Designing a minibinder for a winged helix-turn helix protein

The target is a winged helix-turn helix domain-containing protein from Burkholderiaceae: MHRPNDDLPTVARRLTAGKKLLDGVAAAEVAKQMGMAKTTVERYRKLLEQGGLEALRNMSVGGRHSALALADLDWLAEALRASPRDYGFDADGWSNARMRELISRQFGISYSRVYVWQLATRLGVSYRLGRNAH

The starting design is a 65-residue minibinder: SPEEEEEKFLAGFKEMLEDARRRMRESGSISEEEIRRLAEYYAKKFGLSEDDLEEMYEELVDMLQ

The two are predicted to dock like this:
């Protein structure tokens, strides 16, 4: 079934990478071919193993339609209180972009930067985001 | 830097949203044309790109629908 979000450049790029992985192309080679980080492609491979192309496609569904469960929200709030380095980021502080990436990696959901901002505010962790996290 | 640009975007979106909510309280509704004008105004005020303007408009329409 064709989905409206399949035409977005980020969705199309992600699905193309996923199809290459399903065809047996090594993750390192997919990363080179697609101009992606190797860790991003490894994350896609893990998602493919868990839920096929639908798991990758769900990363591109607008955030307002994909609610996290209470336990996942608790996990996310605790993660934002810890260092991004504990979660594999090469950075000392969280940001909207890093929070978006964490959610995508952990839950397979591609939230917009607006929705992630709202979510961080509701979780009481918005002070952790930005250049000068308090 | 990418982080600075993102923070400008979110600051602009936050002010735009507050303005839109005020107009909704005062008038009972807000049209997509009004949302477009708000996006244009706040994108210019915060020095945001045309791509950011389009995102602000689309996100606010989705949020208020």
């Amino acid at each position: 079934m064709h989905r409206p979000n399949d035409d977005l450049p980020t969705v199309a790029r992600r699905l193309t990478a996923g199809k290459k992985l399903l065809d047996g192309v090594a993750a390192a080679e997919v990363a080179k071919q697609m101009g992606m980080a190797k860790t991003t492609v490894e994350r896609y491979r893990k998602l493919l193993e868990q839920g096929g192309l639908e798991a990758l496609r769900n990363m591109s569904v607008g955030g307002r339609h994909s609610a996290l469960a209470l336990a996942d929200l608790d996990w996310l709030a605790e993660a934002l209180r810890a260092s991004p380095r504990d979660y594999g980021f090469d950075a000392d502080g969280w940001s909207n972009a890093r929070m978006r990436e964490l959610i995508s990696r952990q839950f397979g959901i591609s939230y917009s930067r607006v929705y992630v901002w709202q979510l961080a505010t509701r979780l009481g962790v918005s002070y952790r985001l930005g250049r000068n996290a308090h | 830097s990418p982080e600075e640009e993102e923070e400008k975007f979110l600051a602009g979106f936050k002010e735009m949203l507050e303005d839109a909510r005020r107009r909704m309280r005062e008038s009972g509704s807000i049209s997509e044309e009004e949302i477009r004008r708000l996006a244009e105004y706040y994108a210019k005020k915060f020095g945001l790109s045309e791509d950011d303007l389009e995102e602000m408009y689309e996100e606010l329409v989705d949020m208020l629908q």

The site combines positively charged target residues, including R64, R98, R100, R113 and R131, with the hydrophobic V114 and W117. The binder meets it mainly through helices 1 and 3. Every structure and outcome here reflects how a prediction model sees the interface, and none is a laboratory measurement. Each round makes substitutions in the parent, the best binder so far, and they carry forward only if they improve on it.

1. Problem: Binder E4 rests against target R131, while binder E55 lies along target R113 and forms a salt bridge with it. What does E4→Y/E55→S do? Solution: It is predicted to diminish binding. Y4 finds no steady partner, S55 makes only a hydrogen bond to target R113, and binder M63 leaves target Q118. A short, neutral serine probably complements arginine less well than glutamate does, though either substitution could be responsible.

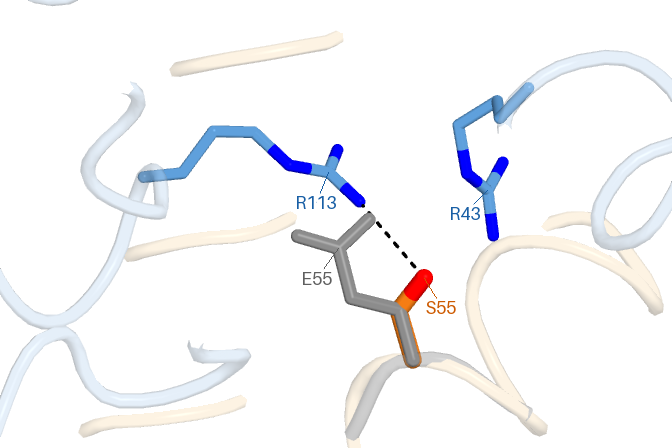
E55→S is shown near target R43 and R113, with the old side chain gray, the new one orange and target residues blue. In every panel, a dashed line is a polar contact in that particular model; the discussion ignores those that don't recur across predictions.

2. Problem: Binder F9 sits against target R113 and V114, and binder D52 pairs with that arginine's charge. How does F9→L/D52→L fare? Solution: The predicted effect is negative. L9 keeps the same partners, but L52 only grazes target R113. The binder shifts, losing salt bridges to target R98 and R64. Removing an acid beside arginine is a plausible cost.

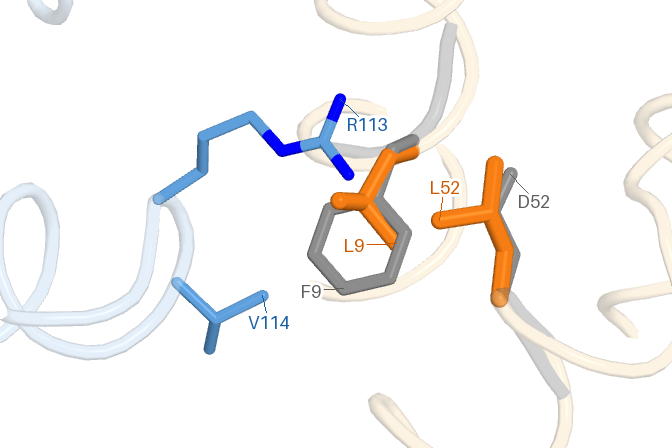
F9→L/D52→L appears beside target R113 and V114.

3. Problem: Binder E4 touches target R131, while binder E6 contacts target N96 and R113 and forms a salt bridge with R100. What follows from E4→K/E6→P? Solution: Predicted binding falls sharply. The model cannot place the variant reliably, so contacts offer no explanation. Proline may disturb helix 1, and lysine may be repelled by the arginine-rich surface.

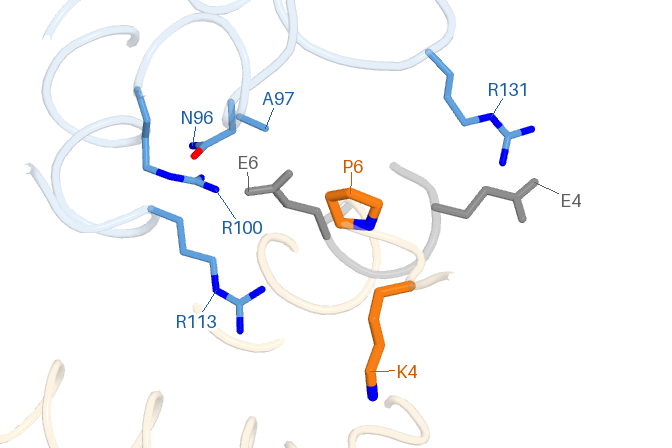
E4→K/E6→P is overlaid on the parent's pose near target R100, R113 and R131.

4. Problem: Binder E6 pairs with target R100. Binder E59 forms a salt bridge with target R64, hydrogen-bonds to S112 and touches V114. What happens with E6→Y/E59→L? Solution: The predicted effect is strongly negative, and no dependable pose emerges. Removing acids from both contacting helices probably weakens the charge match with the site.

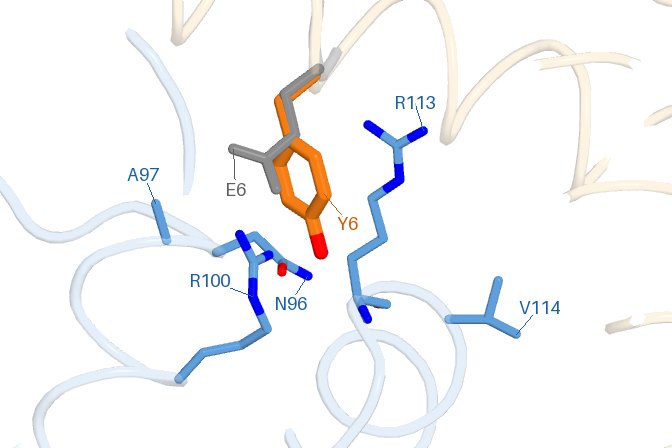
E6→Y is overlaid on the parent's pose near target N96, R100 and R113.

5. Problem: Binder E3 makes a salt bridge with target R98, and binder M63 leans on target Q118. What does E3→H/M63→Y bring? Solution: These substitutions are predicted to diminish binding. The variant's placement is uncertain, leaving the cause open. Histidine lacks glutamate's negative charge, and a rigid tyrosine ring may fit less readily than flexible methionine.

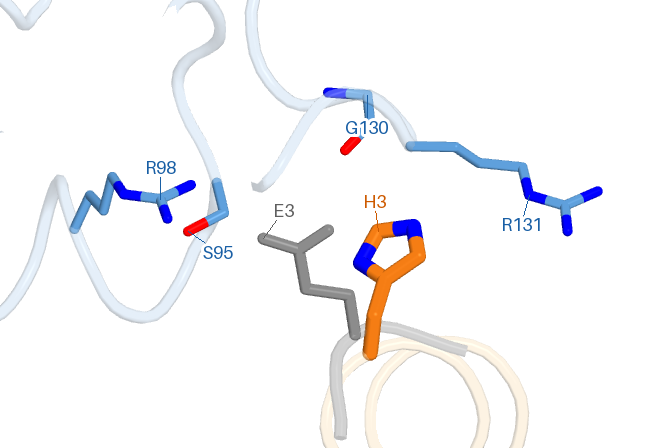
E3→H is shown with target S95, R98 and R131.

6. Problem: Binder L10 contacts target N96 and W117, binder F13 contacts target V114 and W117, and binder E59 reaches target R64, S112 and V114. How does L10→F/F13→Y/E59→V compare? Solution: Its predicted effect is negative. In a shifted pose, all the new side chains touch target V114, and F10 also meets target R113 and H134. Binder positions 10, 13 and 14 lose target W117, suggesting that the bulkier groups fit this hydrophobic patch poorly, though E59→V may contribute.

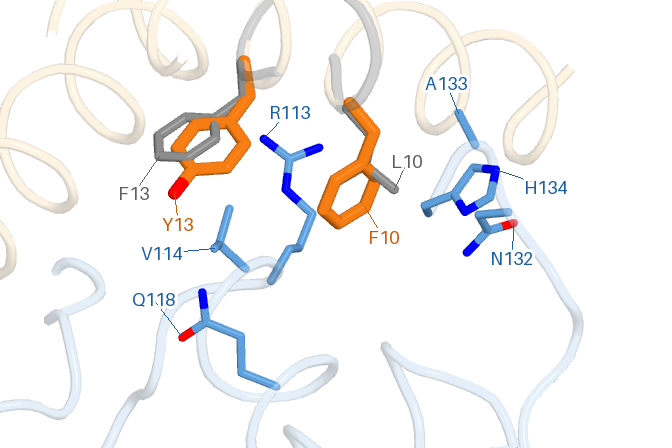
L10→F/F13→Y appears with target R113, V114 and H134.

7. Problem: Binder E3 pairs with target R98, while binder E7 lies against target R131 and hydrogen-bonds to its backbone. What comes of E3→K/E7→T? Solution: Binding is predicted to diminish. K3 has no lasting contact, and T7 merely brushes target R131 and N132. Lysine likely faces repulsion from arginine, while threonine may be too short for the backbone bond.

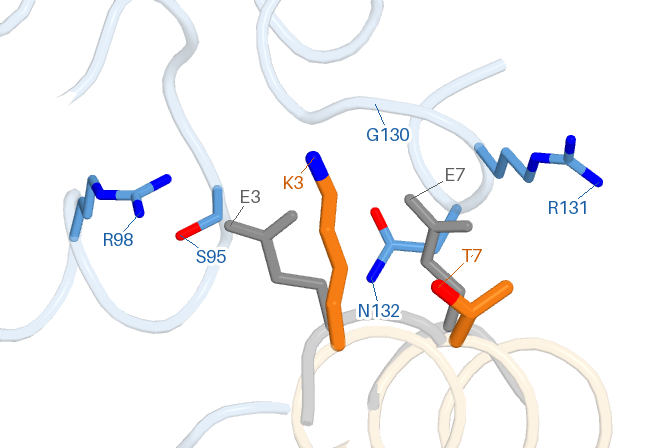
E3→K/E7→T is shown near target R98, R131 and N132.

8. Problem: Binder E6 meets target N96, R100 and R113, and binder E59 meets target R64, S112 and V114. What does E6→D/E59→D do? Solution: It is predicted to boost binding, and this variant becomes the parent. D6 forms salt bridges with target R100 and R113, while D59 keeps only target V114. Binder L10 gains target R113 and V114, and binder L17 leaves target W117. Aspartate retains the charge on a shorter side chain, which may seat helix 1 better, although neither substitution is tested alone.

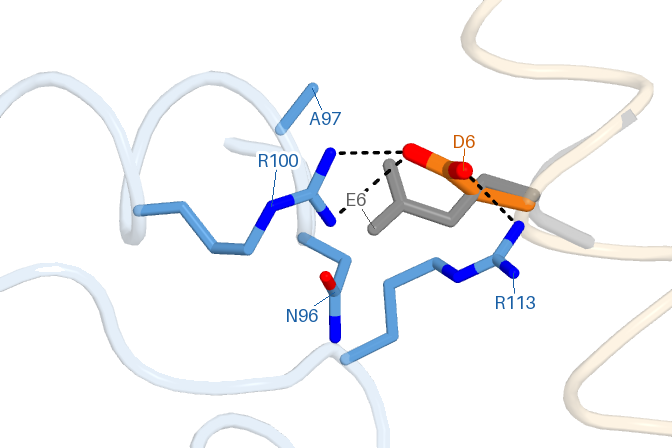
E6→D appears among target N96, A97, R100 and R113.

9. Problem: Binder K14 lies against target W117, and binder E50 skims target A37. What is the effect of K14→R/E50→M? Solution: Predicted binding is essentially unchanged, so the parent stays. The pose moves, but R14 still touches target W117, while M50 has no steady partner. Lysine and arginine can probably both lay their long side chains against the ring.

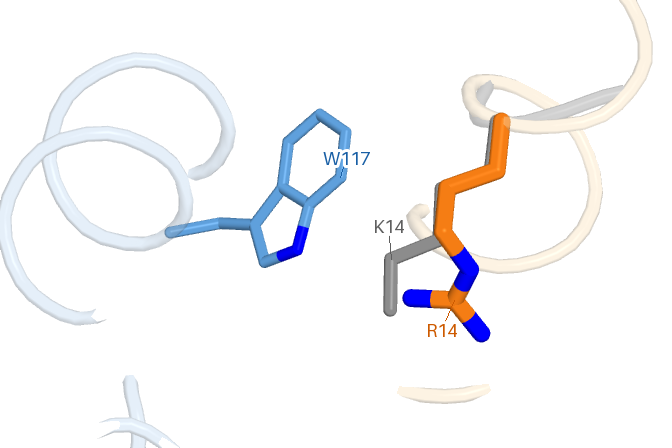
K14→R is shown beside target W117.

10. Problem: Binder D6 pairs with target R100 and R113, while binder E50 hardly reaches target A37. How does D6→Q/E50→D fare? Solution: The predicted effect is strongly negative. No trustworthy pose is available to explain it. Glutamine can hydrogen-bond but cannot form salt bridges, making the lost charge at position 6 the likelier cause.

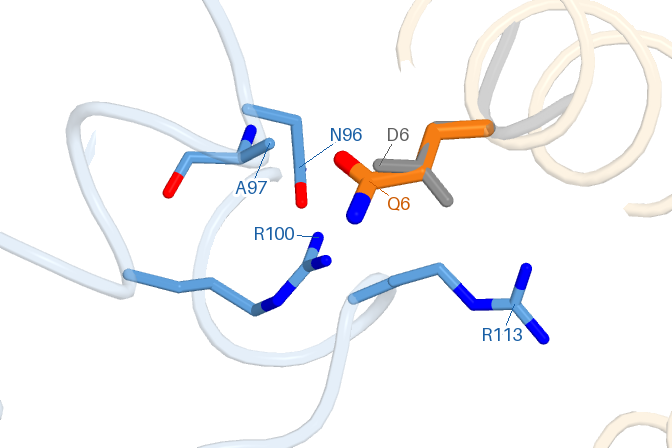
D6→Q is overlaid on the parent's pose near target R100 and R113.

11. Problem: Binder F9 contacts target R113 and V114, and binder E55 forms a salt bridge with the same arginine. What follows from F9→M/E55→Q? Solution: The pair is predicted to diminish binding. M9 retains its neighbours in a shifted pose, but Q55 only grazes target S112. Binder L10 trades target R113 for W117. As in round 1, neutralizing position 55 may be costly, though losing the aromatic ring could also matter.

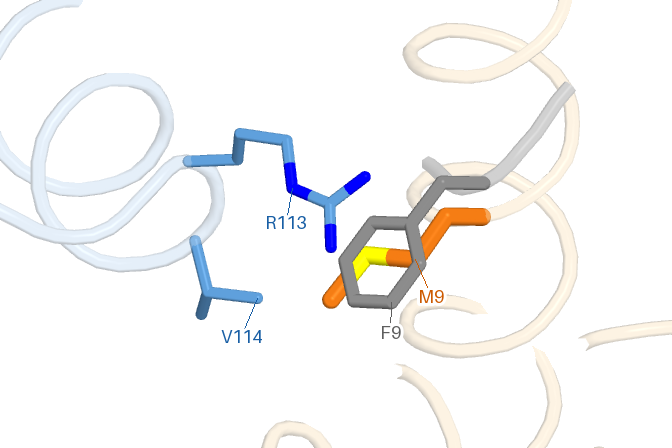
F9→M appears with target R113 and V114.

12. Problem: Binder L10 nestles against target N96, R113 and V114, whereas binder A11 has no regular target contact. What happens with L10→K/A11→Q? Solution: Predicted binding drops steeply. The binder shifts so that K10 touches target W117, which binder F13 and K14 lose, and Q11 stays unengaged. A positive charge probably suits this partly hydrophobic spot beside an arginine poorly.

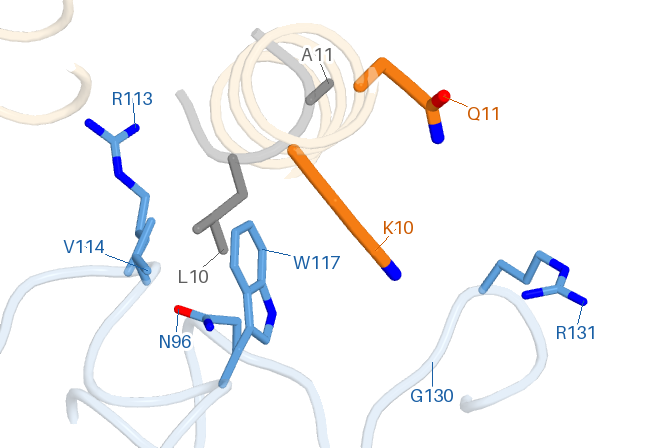
L10→K/A11→Q is shown with target N96, R113, V114 and W117.

13. Problem: Binder E3 pairs with target R98, binder I35 in helix 2 lacks a steady target contact, and binder V61 touches target P9. What does E3→D/I35→L/V61→I bring? Solution: The predicted effect is positive, and all three substitutions carry forward. D3 keeps the salt bridge and adds a hydrogen bond to target S95, while L35 and I61 have no consistent target partners. The pose adjusts, and binder L10 gains target W117. The shorter acid may fit better, but its contribution is not isolated.

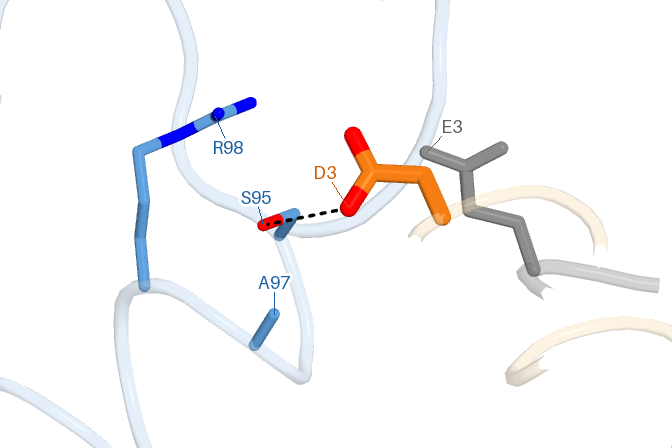
E3→D appears near target S95, A97 and R98.

14. Problem: Binder P2 has no steady target partner, and binder E5 only brushes target R113. How does P2→Q/E5→R compare? Solution: It is predicted to boost binding and becomes the parent. Q2 lightly touches target A97, R100 and R113, and R5 still only brushes that last residue. These faint contacts explain little. The benefit may come through the altered pose, in which binder D59 and D62 gain salt bridges to target R64.

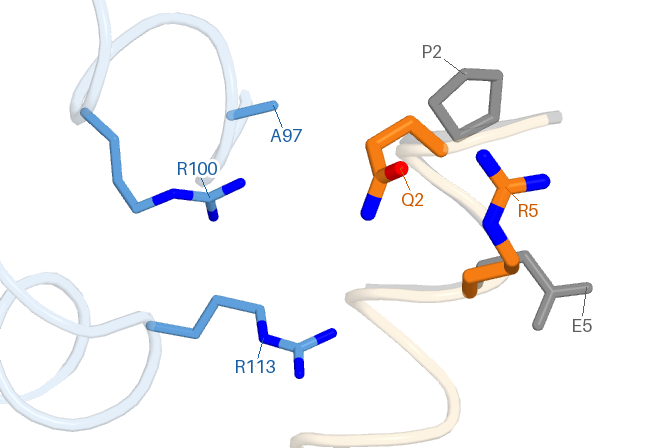
P2→Q/E5→R is shown near target A97, R100 and R113.

15. Problem: Binder D6 pairs with target R100 and R113, binder E58 pairs with target R64, and binder L64 has no lasting target contact. What comes of D6→S/E58→N/L64→E? Solution: The predicted effect is negative. S6 just skims target N96, A97 and R113, and neither N58 nor E64 engages steadily. The pose shifts, and binder L10 loses target W117. The missing salt bridges are the likely cost, which an acid added elsewhere does not offset.

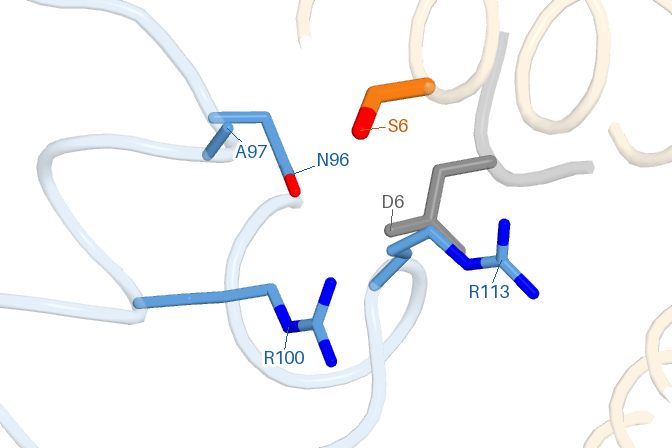
D6→S appears among target N96, A97, R100 and R113.

16. Problem: Binder D6 forms salt bridges with target R100 and R113, as binder D62 does with target R64. What does D6→S/D62→E do? Solution: It is predicted to diminish binding greatly. In a shifted pose, S6 makes only glancing contacts, and E62 rests on target R64 without a salt bridge. The drop exceeds that of round 15, which shares D6→S, hinting that acid length matters at position 62, though the other substitutions differ too.

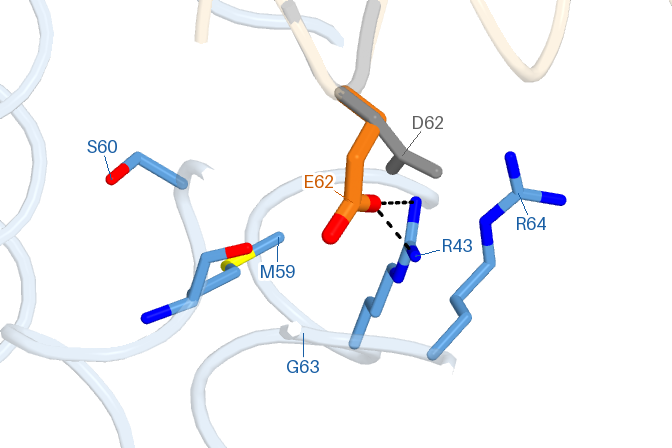
D62→E is shown near target R43, S60 and R64.

17. Problem: Binder D3 bonds with target S95 and R98, binder E32 grazes target L8 and R13, and binder L35 now rests on target L8. How does D3→H/E32→M/L35→M fare? Solution: Binding is predicted to diminish. H3 touches target S95 but loses the hydrogen bond and salt bridge, and neither methionine holds a target contact. The binder moves, and its L10 leaves target W117. Losing the acid probably hurts, although the helix 2 substitutions may share the blame.

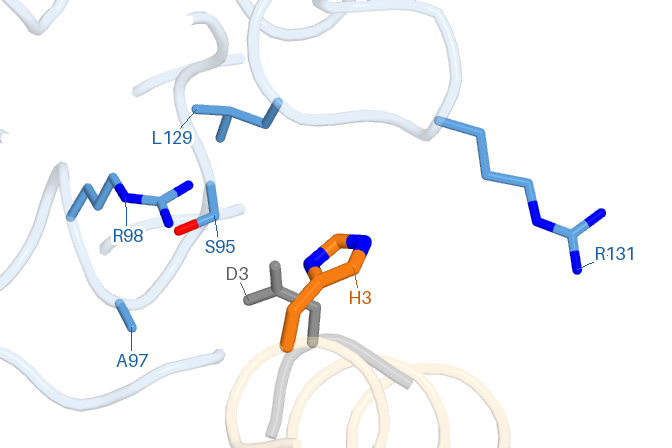
D3→H appears with target S95, A97 and R98.

The best design is the parent from round 14, which carries P2→Q/E3→D/E5→R/E6→D/I35→L/E59→D/V61→I. Its interface is modelled with confidence, and it is predicted to bind far better than the start: SQDERDEKFLAGFKEMLEDARRRMRESGSISEEELRRLAEYYAKKFGLSEDDLEEMYEDLIDMLQ

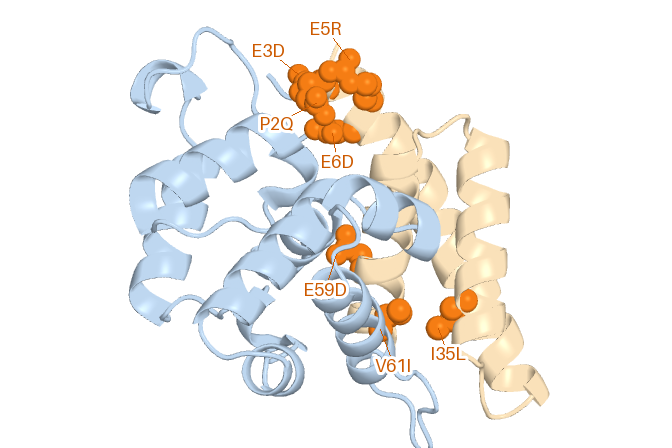
The final complex shows the target in pale blue and the binder in pale orange, with side chains that differ from the start as orange spheres.

The predictions favor a binder that surrounds a hydrophobic centre with acids facing the target's arginines. At the centre, binder F9, L10 and F13 cover target R113, V114 and W117, while lysine or arginine at binder position 14 lies against the tryptophan. On helix 1, aspartate is favored at position 3, facing target S95 and R98, and at position 6, facing target R100 and R113. Binder E4 and E7 hold target R131. On helix 3, binder D52 and E55 pair with target R113, and binder E58, D59 and D62 gather around target R64. Binder L35 and M63 add packing against target L8 and Q118, respectively.

The predictions disfavor variants that remove these acids, above all at binder position 6, as well as those that put lysine at position 10 or enlarge positions 10 and 13 together. Shorter acids accompany gains at positions 3, 6 and 59, while a longer one at 62 accompanies a loss. Because substitutions always come in groups, the best-supported preferences are those that recur across rounds: keep negative charge at binder positions 3, 6 and 55, and preserve the hydrophobic centre.